Mutations of a nanobody against an eL8/eL30-family protein

The target is a ribosomal protein eL8/eL30/eS12/Gadd45 domain-containing protein, possibly a single domain of it.

Target sequence: MTEDLRNALEEKKVILGSKRTLKYLKLGNVKKVIISSNAPESVKKDVEHYTKLTGIELETFDGTSKQLGIFCGKPFSISALAVVSK

Starting nanobody: QVQLQESGGGLVQAGSSLRLACAATGSISRFYSLGWYRQAPGKQRGMVAIINRDGETGYADSVKGRFTISRDNAKNTVYLQMNSLKPEDTATYYCHAIERRRTSSSSYADGYWGQGTQVTVSS

Predicted complex (target, then binder):
Amino acid sequence: MTEDLRNALEEKKVILGSKRTLKYLKLGNVKKVIISSNAPESVKKDVEHYTKLTGIELETFDGTSKQLGIFCGKPFSISALAVVSK
Amino acid sequence: QVQLQESGGGLVQAGSSLRLACAATGSISRFYSLGWYRQAPGKQRGMVAIINRDGETGYADSVKGRFTISRDNAKNTVYLQMNSLKPEDTATYYCHAIERRRTSSSSYADGYWGQGTQVTVSS
Repeated sequence: MTEDLRNALEEKKVILGSKRTLKYLKLGNVKKVIISSNAPESVKKDVEHYTKLTGIELETFDGTSKQLGIFCGKPFSISALAVVSK
Repeated sequence: QVQLQESGGGLVQAGSSLRLACAATGSISRFYSLGWYRQAPGKQRGMVAIINRDGETGYADSVKGRFTISRDNAKNTVYLQMNSLKPEDTATYYCHAIERRRTSSSSYADGYWGQGTQVTVSS
């Protein structure tokens, strides 16, 4: 998981944020979604619904939204992110 | 190599029906989900309908009750039945398929797009 996400970040193929993640899920071209361990239940529910319907991979990051933000090199918390094809 | 080919588009009057078909090279049973997206000029592509391997469906609010997605594995085709068409349904309609694959160190899904078929609804 961490190496996949690190590679995607380096290739600039990551959409950060729960709102943008849900938007991109509805646009297509998402390969995988990663949510933090403490993502809000509403975000978790919506992401789980769309990933189950579509078959897009869903992974839980082993850490909080703050820790996921740090992993992505951002000064803000990230509850969800999307790895995109392009 | 995956190829998706849409057909069934055309020019119709408001209130008419159309049935879109999407045929795939190989078996559509390889895909976890197939669906229809549409894009009008100058707008973002948006989801219309999705059907997965388990028969679960999802629809955009703007088409609920008017459009029906179905999957015929024997004919290797996904259909979109579009009833009560409105001018705002005018768009290029794209077939989209999701295949779940695993690599040696991770798992991910691959998405595939068709070339699109034009639907034009005149008032």

The site spans two helix ends, around target Leu27 and Leu53, the loops that follow them, and a strand bearing Lys31 and Lys32. The nanobody meets it with framework residues and all three binding loops (CDR1 to CDR3). Numbering is sequential along each chain and follows no antibody scheme.

All structures and binding outcomes here are computer predictions, not measurements. Each mutant changes one nanobody residue in the reference, the best design so far.

1. The predicted effect of Gly58→Asp on binding is neutral. In CDR2, glycine only grazes target Leu53, whereas aspartate rests against it. Two contacts form elsewhere, but nanobody Met47 loses its backbone hydrogen bond with target Lys26, so the changes may cancel. The starting design remains the reference.

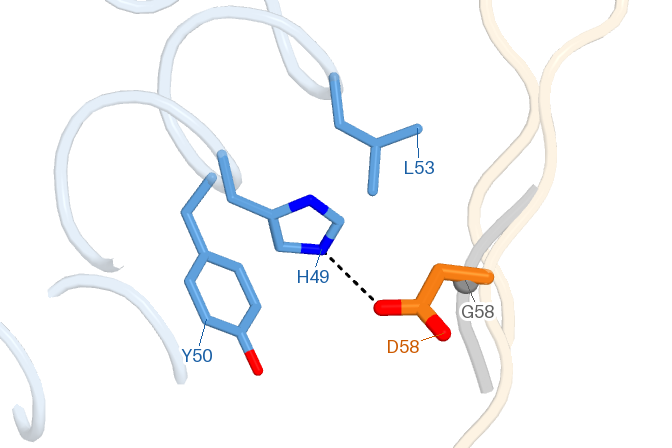
Gly58→Asp beside target His49, Tyr50 and Leu53, with the old side chain gray, the new one orange and target residues blue. Only one of the repeated predictions is pictured each time, with dashes for its possible hydrogen bonds; some don't hold up in repeat predictions, and the text doesn't count them.

2. Ser105→Arg: predicted binding improves over the reference. This CDR3 serine has no steady target contact, while arginine just reaches target Met1 and Asp4, whose negative charge may attract it. Elsewhere, nanobody Ile50 gains packing on target Thr54, Arg100 bonds to the target Gly55 backbone, and Tyr108 meets target Val83. The last two also appear in mutant 1, so the cause is uncertain. Arg105 is carried forward.

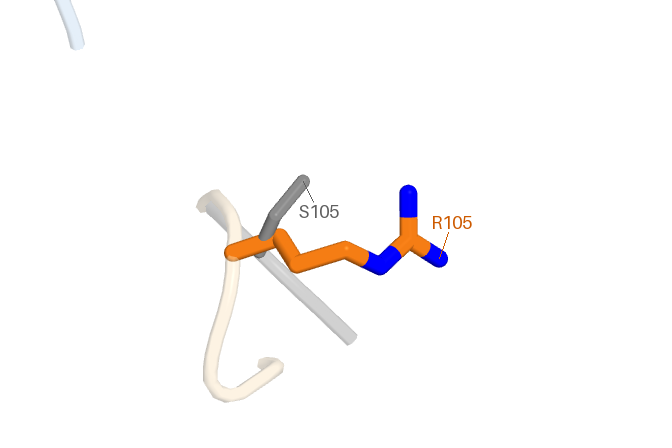
Ser105→Arg, with no target residue close enough to draw.

3. What Ser33→Thr does to predicted binding is weaken it sharply. The CDR1 serine lies against target Thr54 and hydrogen-bonds to its backbone. Threonine keeps the hydroxyl, yet gives no reliable binding pose, suggesting that its extra methyl group does not fit. Ser33 stays.

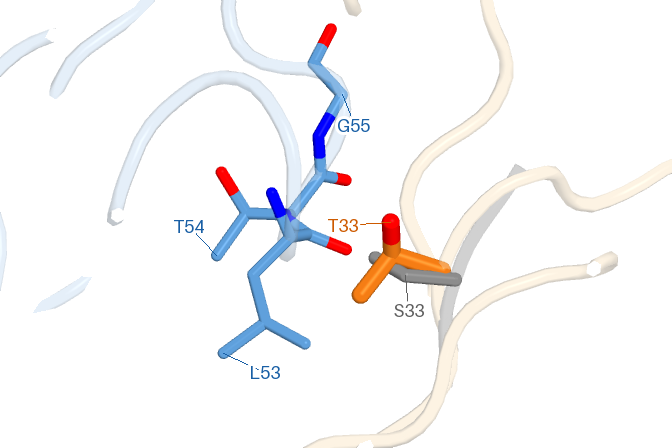
Ser33→Thr laid onto the earlier pose, with target Leu53, Thr54 and Gly55.

4. Modelling Asn52→Trp suggests much poorer binding. The CDR2 asparagine hydrogen-bonds to the backbone of target Leu53. With tryptophan, the nanobody docks differently and the ring lies on target Lys66 and Ile70. The bulky side chain probably cannot reproduce the original bond, and it is not kept.

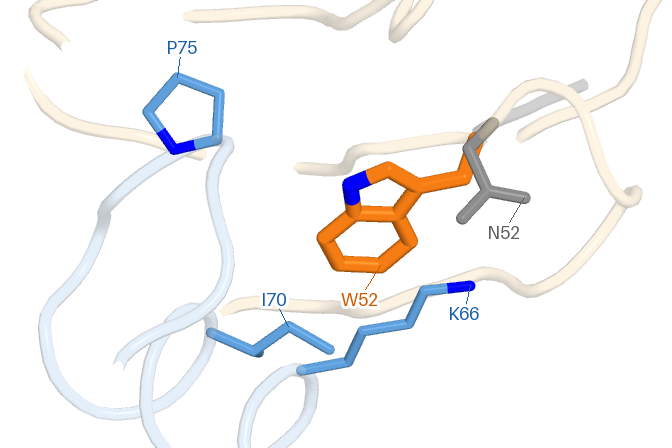
Asn52→Trp with target Lys66, Ile70 and Pro75, the old binder laid onto the new pose.

5. The computed effect of Asn52→Val is strongly unfavorable, and no dependable pose emerges. Valine is compact but has no polar group to offer the target Leu53 backbone, so the missing bond is a likelier common cause than bulk. Asn52 stays.

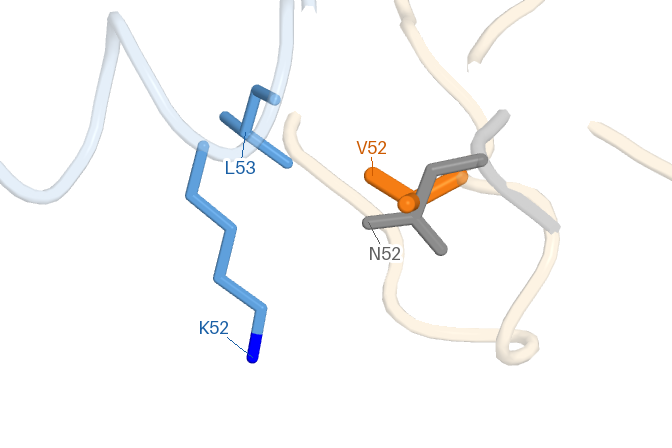
Asn52→Val near target Lys52 and Leu53.

6. Ile98→Phe: predicted binding deteriorates against the reference. The CDR3 isoleucine packs against target Thr54 and Ile56, while phenylalanine sits on Gly55 and Ile56. Nanobody Arg45, Ile50 and Arg100 also lose contacts with target Leu27, Thr54 and Gly55, respectively. A rigid ring may fit here less well than a branched aliphatic chain. Ile98 stays.

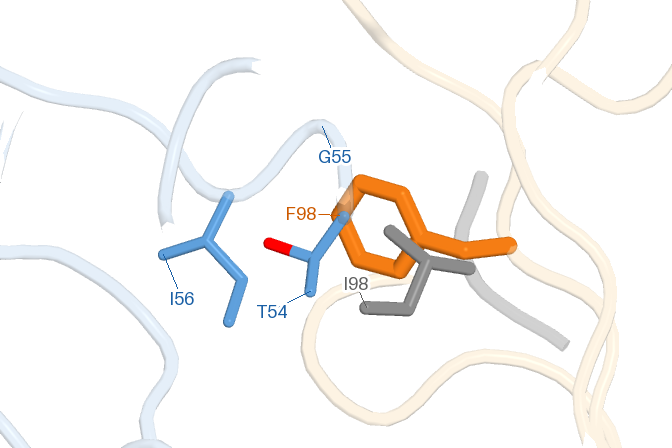
Ile98→Phe against target Thr54, Gly55 and Ile56.

7. Tyr108→Pro is expected to weaken binding greatly. The CDR3 tyrosine covers target Asp4, Lys31, Lys32 and Val83, but proline makes no lasting contact. The pose shifts, and nanobody Ile50, Asn52 and Ile98 lose contacts too. Proline probably lacks the reach and may distort the loop, so it is dropped.

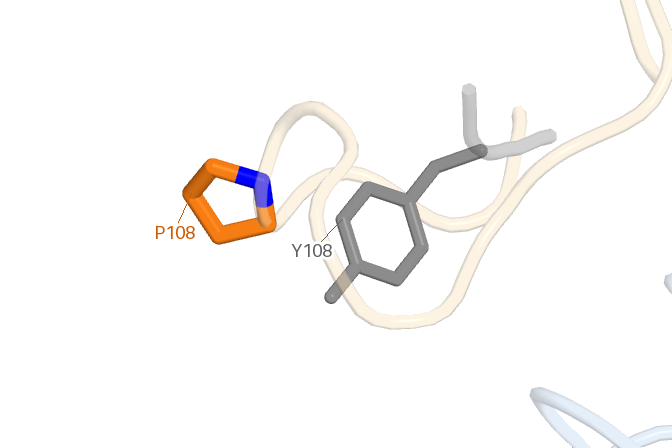
Tyr108→Pro, the old binder laid onto the new pose, with no target residue close enough to draw.

8. Modelling Arg53→Ile suggests essentially unchanged binding, and the reference stands. Neither side chain at this CDR2 position holds a target contact. The Arg45, Ile50 and Arg100 contacts lost in mutant 6 disappear here too, so their loss alone seems not to explain that mutant's decline.

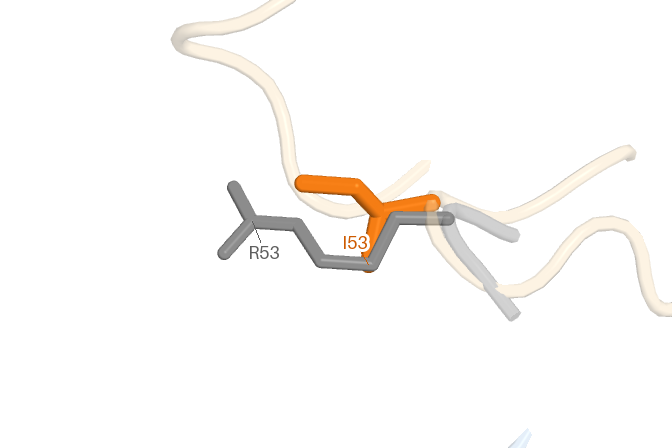
Arg53→Ile, with no target residue near enough to show.

9. The predicted effect of Tyr108→Leu is favorable. Leucine covers the same target residues as tyrosine: Asp4, Lys31, Lys32 and Val83. Next to it, nanobody Ser107 trades a backbone bond to target Lys32 for a side-chain one and adds a bond to target Asp4, while Ala109 gains one to target Lys31. Although nanobody Ile50 leaves target Thr54, the smaller hydrophobic side chain may let CDR3 seat better. Leu108 joins Arg105 in the reference.

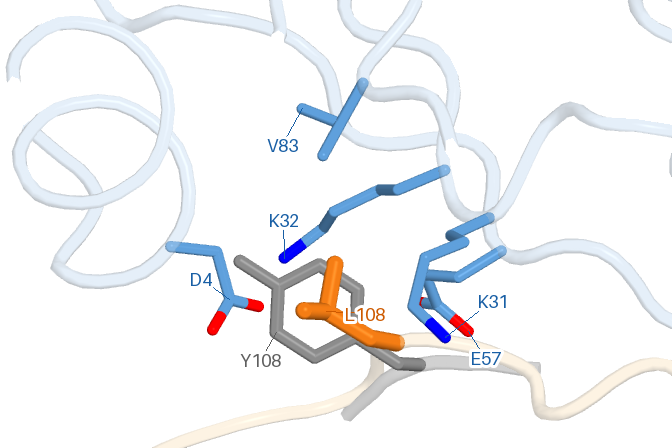
Tyr108→Leu among target Asp4, Lys31, Lys32, Glu57 and Val83.

10. Arg53→Lys: predicted binding holds steady. Lysine keeps the positive charge and, like arginine, has no stable contact with the target. Together with the isoleucine result, this suggests a position that contributes little. Arg53 stays.

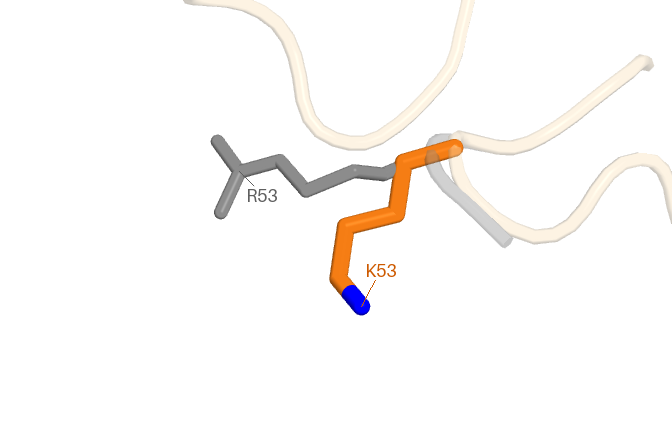
Arg53→Lys, with no target residue within drawing range.

11. What Gly111→Asn does to predicted binding is strengthen it. The CDR3 glycine makes no steady contact, whereas asparagine packs on target Asn29 and hydrogen-bonds to the backbone of Asn29 and Val30. Nanobody Trp113 also gains packing and a bond with target Asn29. These polar links apparently outweigh the packing lost by nanobody His96 on target Gly28 and by Ile98 on target Thr54. Asn111 is carried forward.

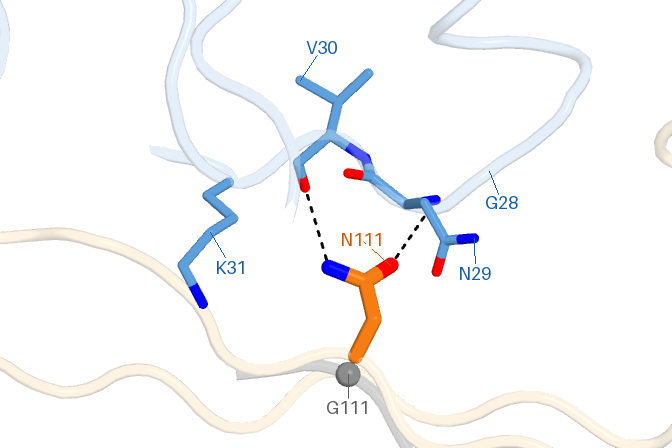
Gly111→Asn beside target Gly28, Asn29, Val30 and Lys31.

12. Modelling Asn52→Ala suggests far poorer binding. Alanine only brushes target Leu53 and cannot replace the hydrogen bond. Nanobody Tyr32 loses its bond to target Lys52 and its packing on Thr54, while Ser107 gains a bond to target Glu57. Large, medium and small replacements all fare badly, which points to a need for the asparagine amide. Asn52 stays.

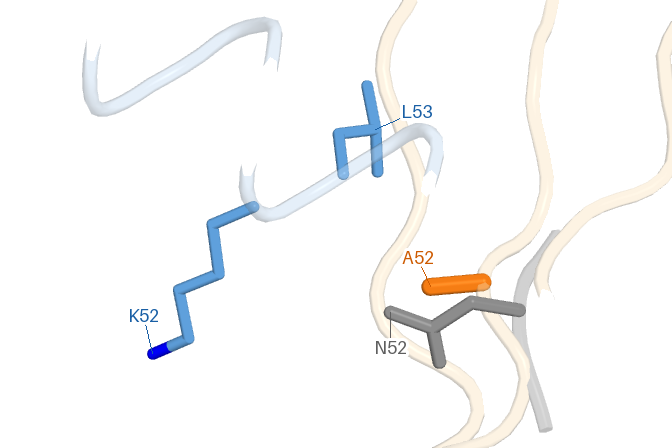
Asn52→Ala near target Lys52 and Leu53.

13. The computed effect of Ile98→Tyr is strongly unfavorable. Isoleucine now packs only on target Ile56, and tyrosine touches both Thr54 and Ile56. The contacts do not explain the drop, but the phenylalanine result also suggests that rings fit poorly here. Ile98 stays.

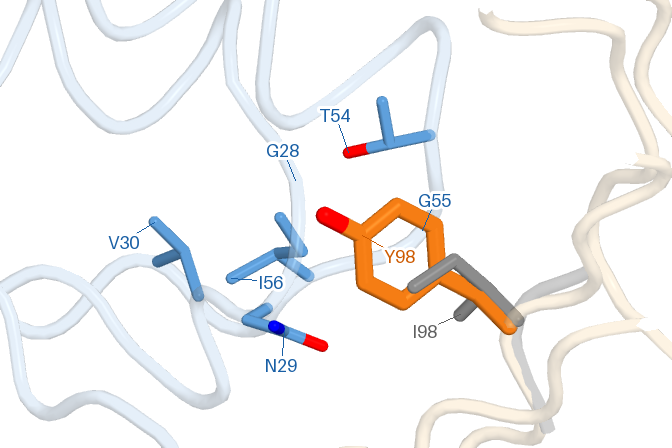
Ile98→Tyr between target Gly28 to Val30 and Thr54 to Ile56.

14. Gly58→Ala: predicted binding stays level with the reference. Alanine, like glycine, only skims target Leu53, and nanobody Asn52 gains packing on that residue. As with aspartate, a small side chain seems tolerated without benefit. Gly58 stays.

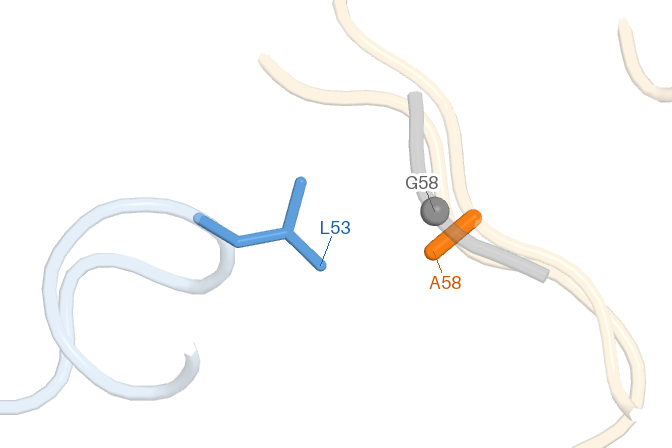
Gly58→Ala beside target Leu53.

15. Ile50→Tyr is expected to weaken binding severely. The CDR2 isoleucine rests on target Leu53, and tyrosine extends this packing to Thr54. The contacts offer no explanation, though a large ring with a polar tip may suit this hydrophobic spot poorly. Ile50 stays.

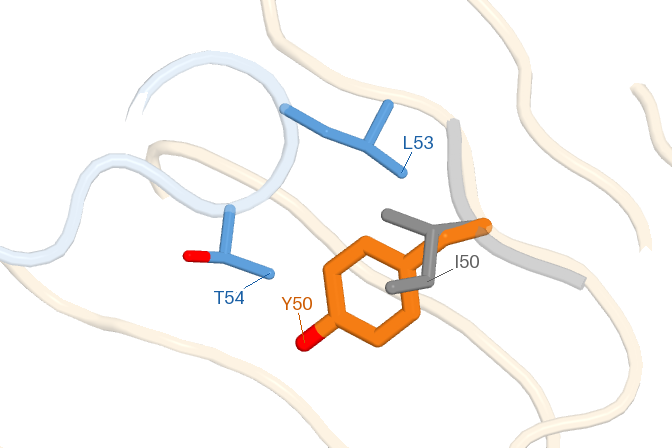
Ile50→Tyr against target Leu53 and Thr54.

16. Modelling Glu56→Tyr suggests little change in binding. The CDR2 glutamate forms a salt bridge with target Lys52, which tyrosine exchanges for a glancing contact with Leu53. The bridge therefore seems to add little, as is common for charge pairs exposed to water. Glu56 stays.

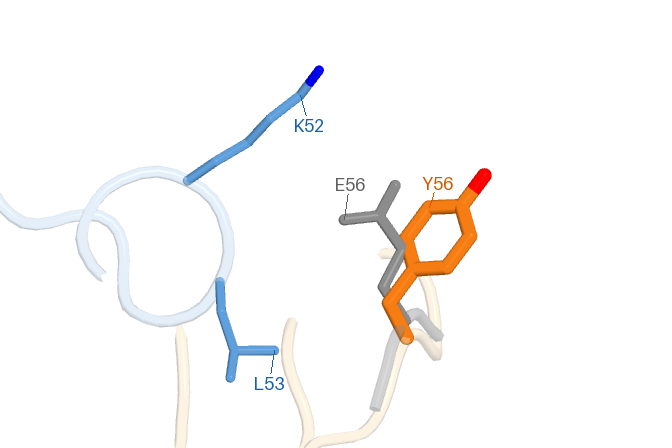
Glu56→Tyr near target Lys52 and Leu53.

17. The predicted effect of Ser33→Val is strongly unfavorable, with no trustworthy pose. Valine lacks the hydroxyl that bonds to the target Thr54 backbone. It also shares threonine's branched shape, so crowding could account for both results. Ser33 stays.

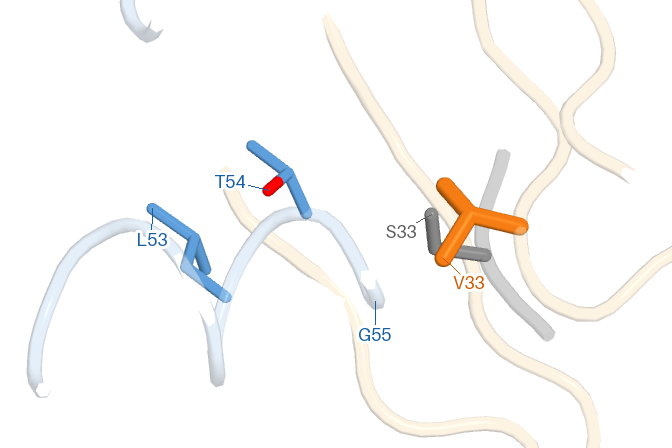
Ser33→Val near target Leu53, Thr54 and Gly55.

The best design carries Ser105→Arg, Tyr108→Leu and Gly111→Asn, all in CDR3. It is predicted to bind far better than the starting nanobody, with a confidently modelled interface.

Final sequence: QVQLQESGGGLVQAGSSLRLACAATGSISRFYSLGWYRQAPGKQRGMVAIINRDGETGYADSVKGRFTISRDNAKNTVYLQMNSLKPEDTATYYCHAIERRRTSRSSLADNYWGQGTQVTVSS

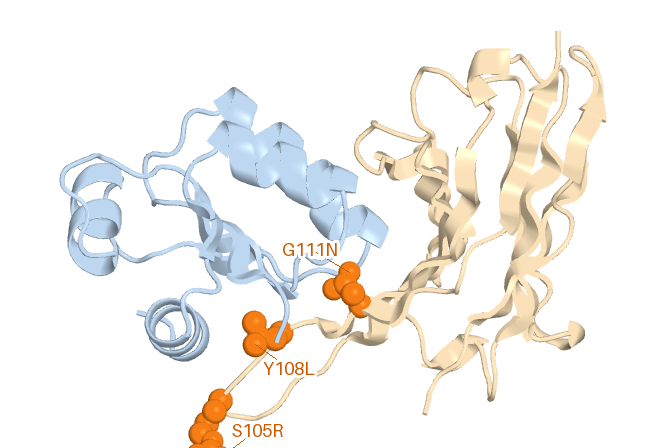
The final complex, target pale blue and nanobody pale orange, with side chains that differ from the start as orange spheres.

Against this target, the predictions favor compact polar side chains that hydrogen-bond to its backbone: nanobody Ser33 to target Thr54, Asn52 to target Leu53, and Asn111 to target Asn29 and Val30. They favor aliphatic packing, with Ile50 on target Leu53, Ile98 on target Ile56, and Leu108 on the patch around target Lys31 and Val83. Arginine at nanobody position 105, near target Asp4, is also preferred, for less certain reasons. Framework contacts with target Lys26 to Asn29 and CDR3 salt bridges to target Lys31 and Glu57 complete the interface but are not tested directly.

Nanobody positions 53, 56 and 58 tolerate the substitutions tried, without predicted gain. The predictions argue against branching at position 33, losing the amide at 52, aromatic rings at 50 or 98, and proline at 108.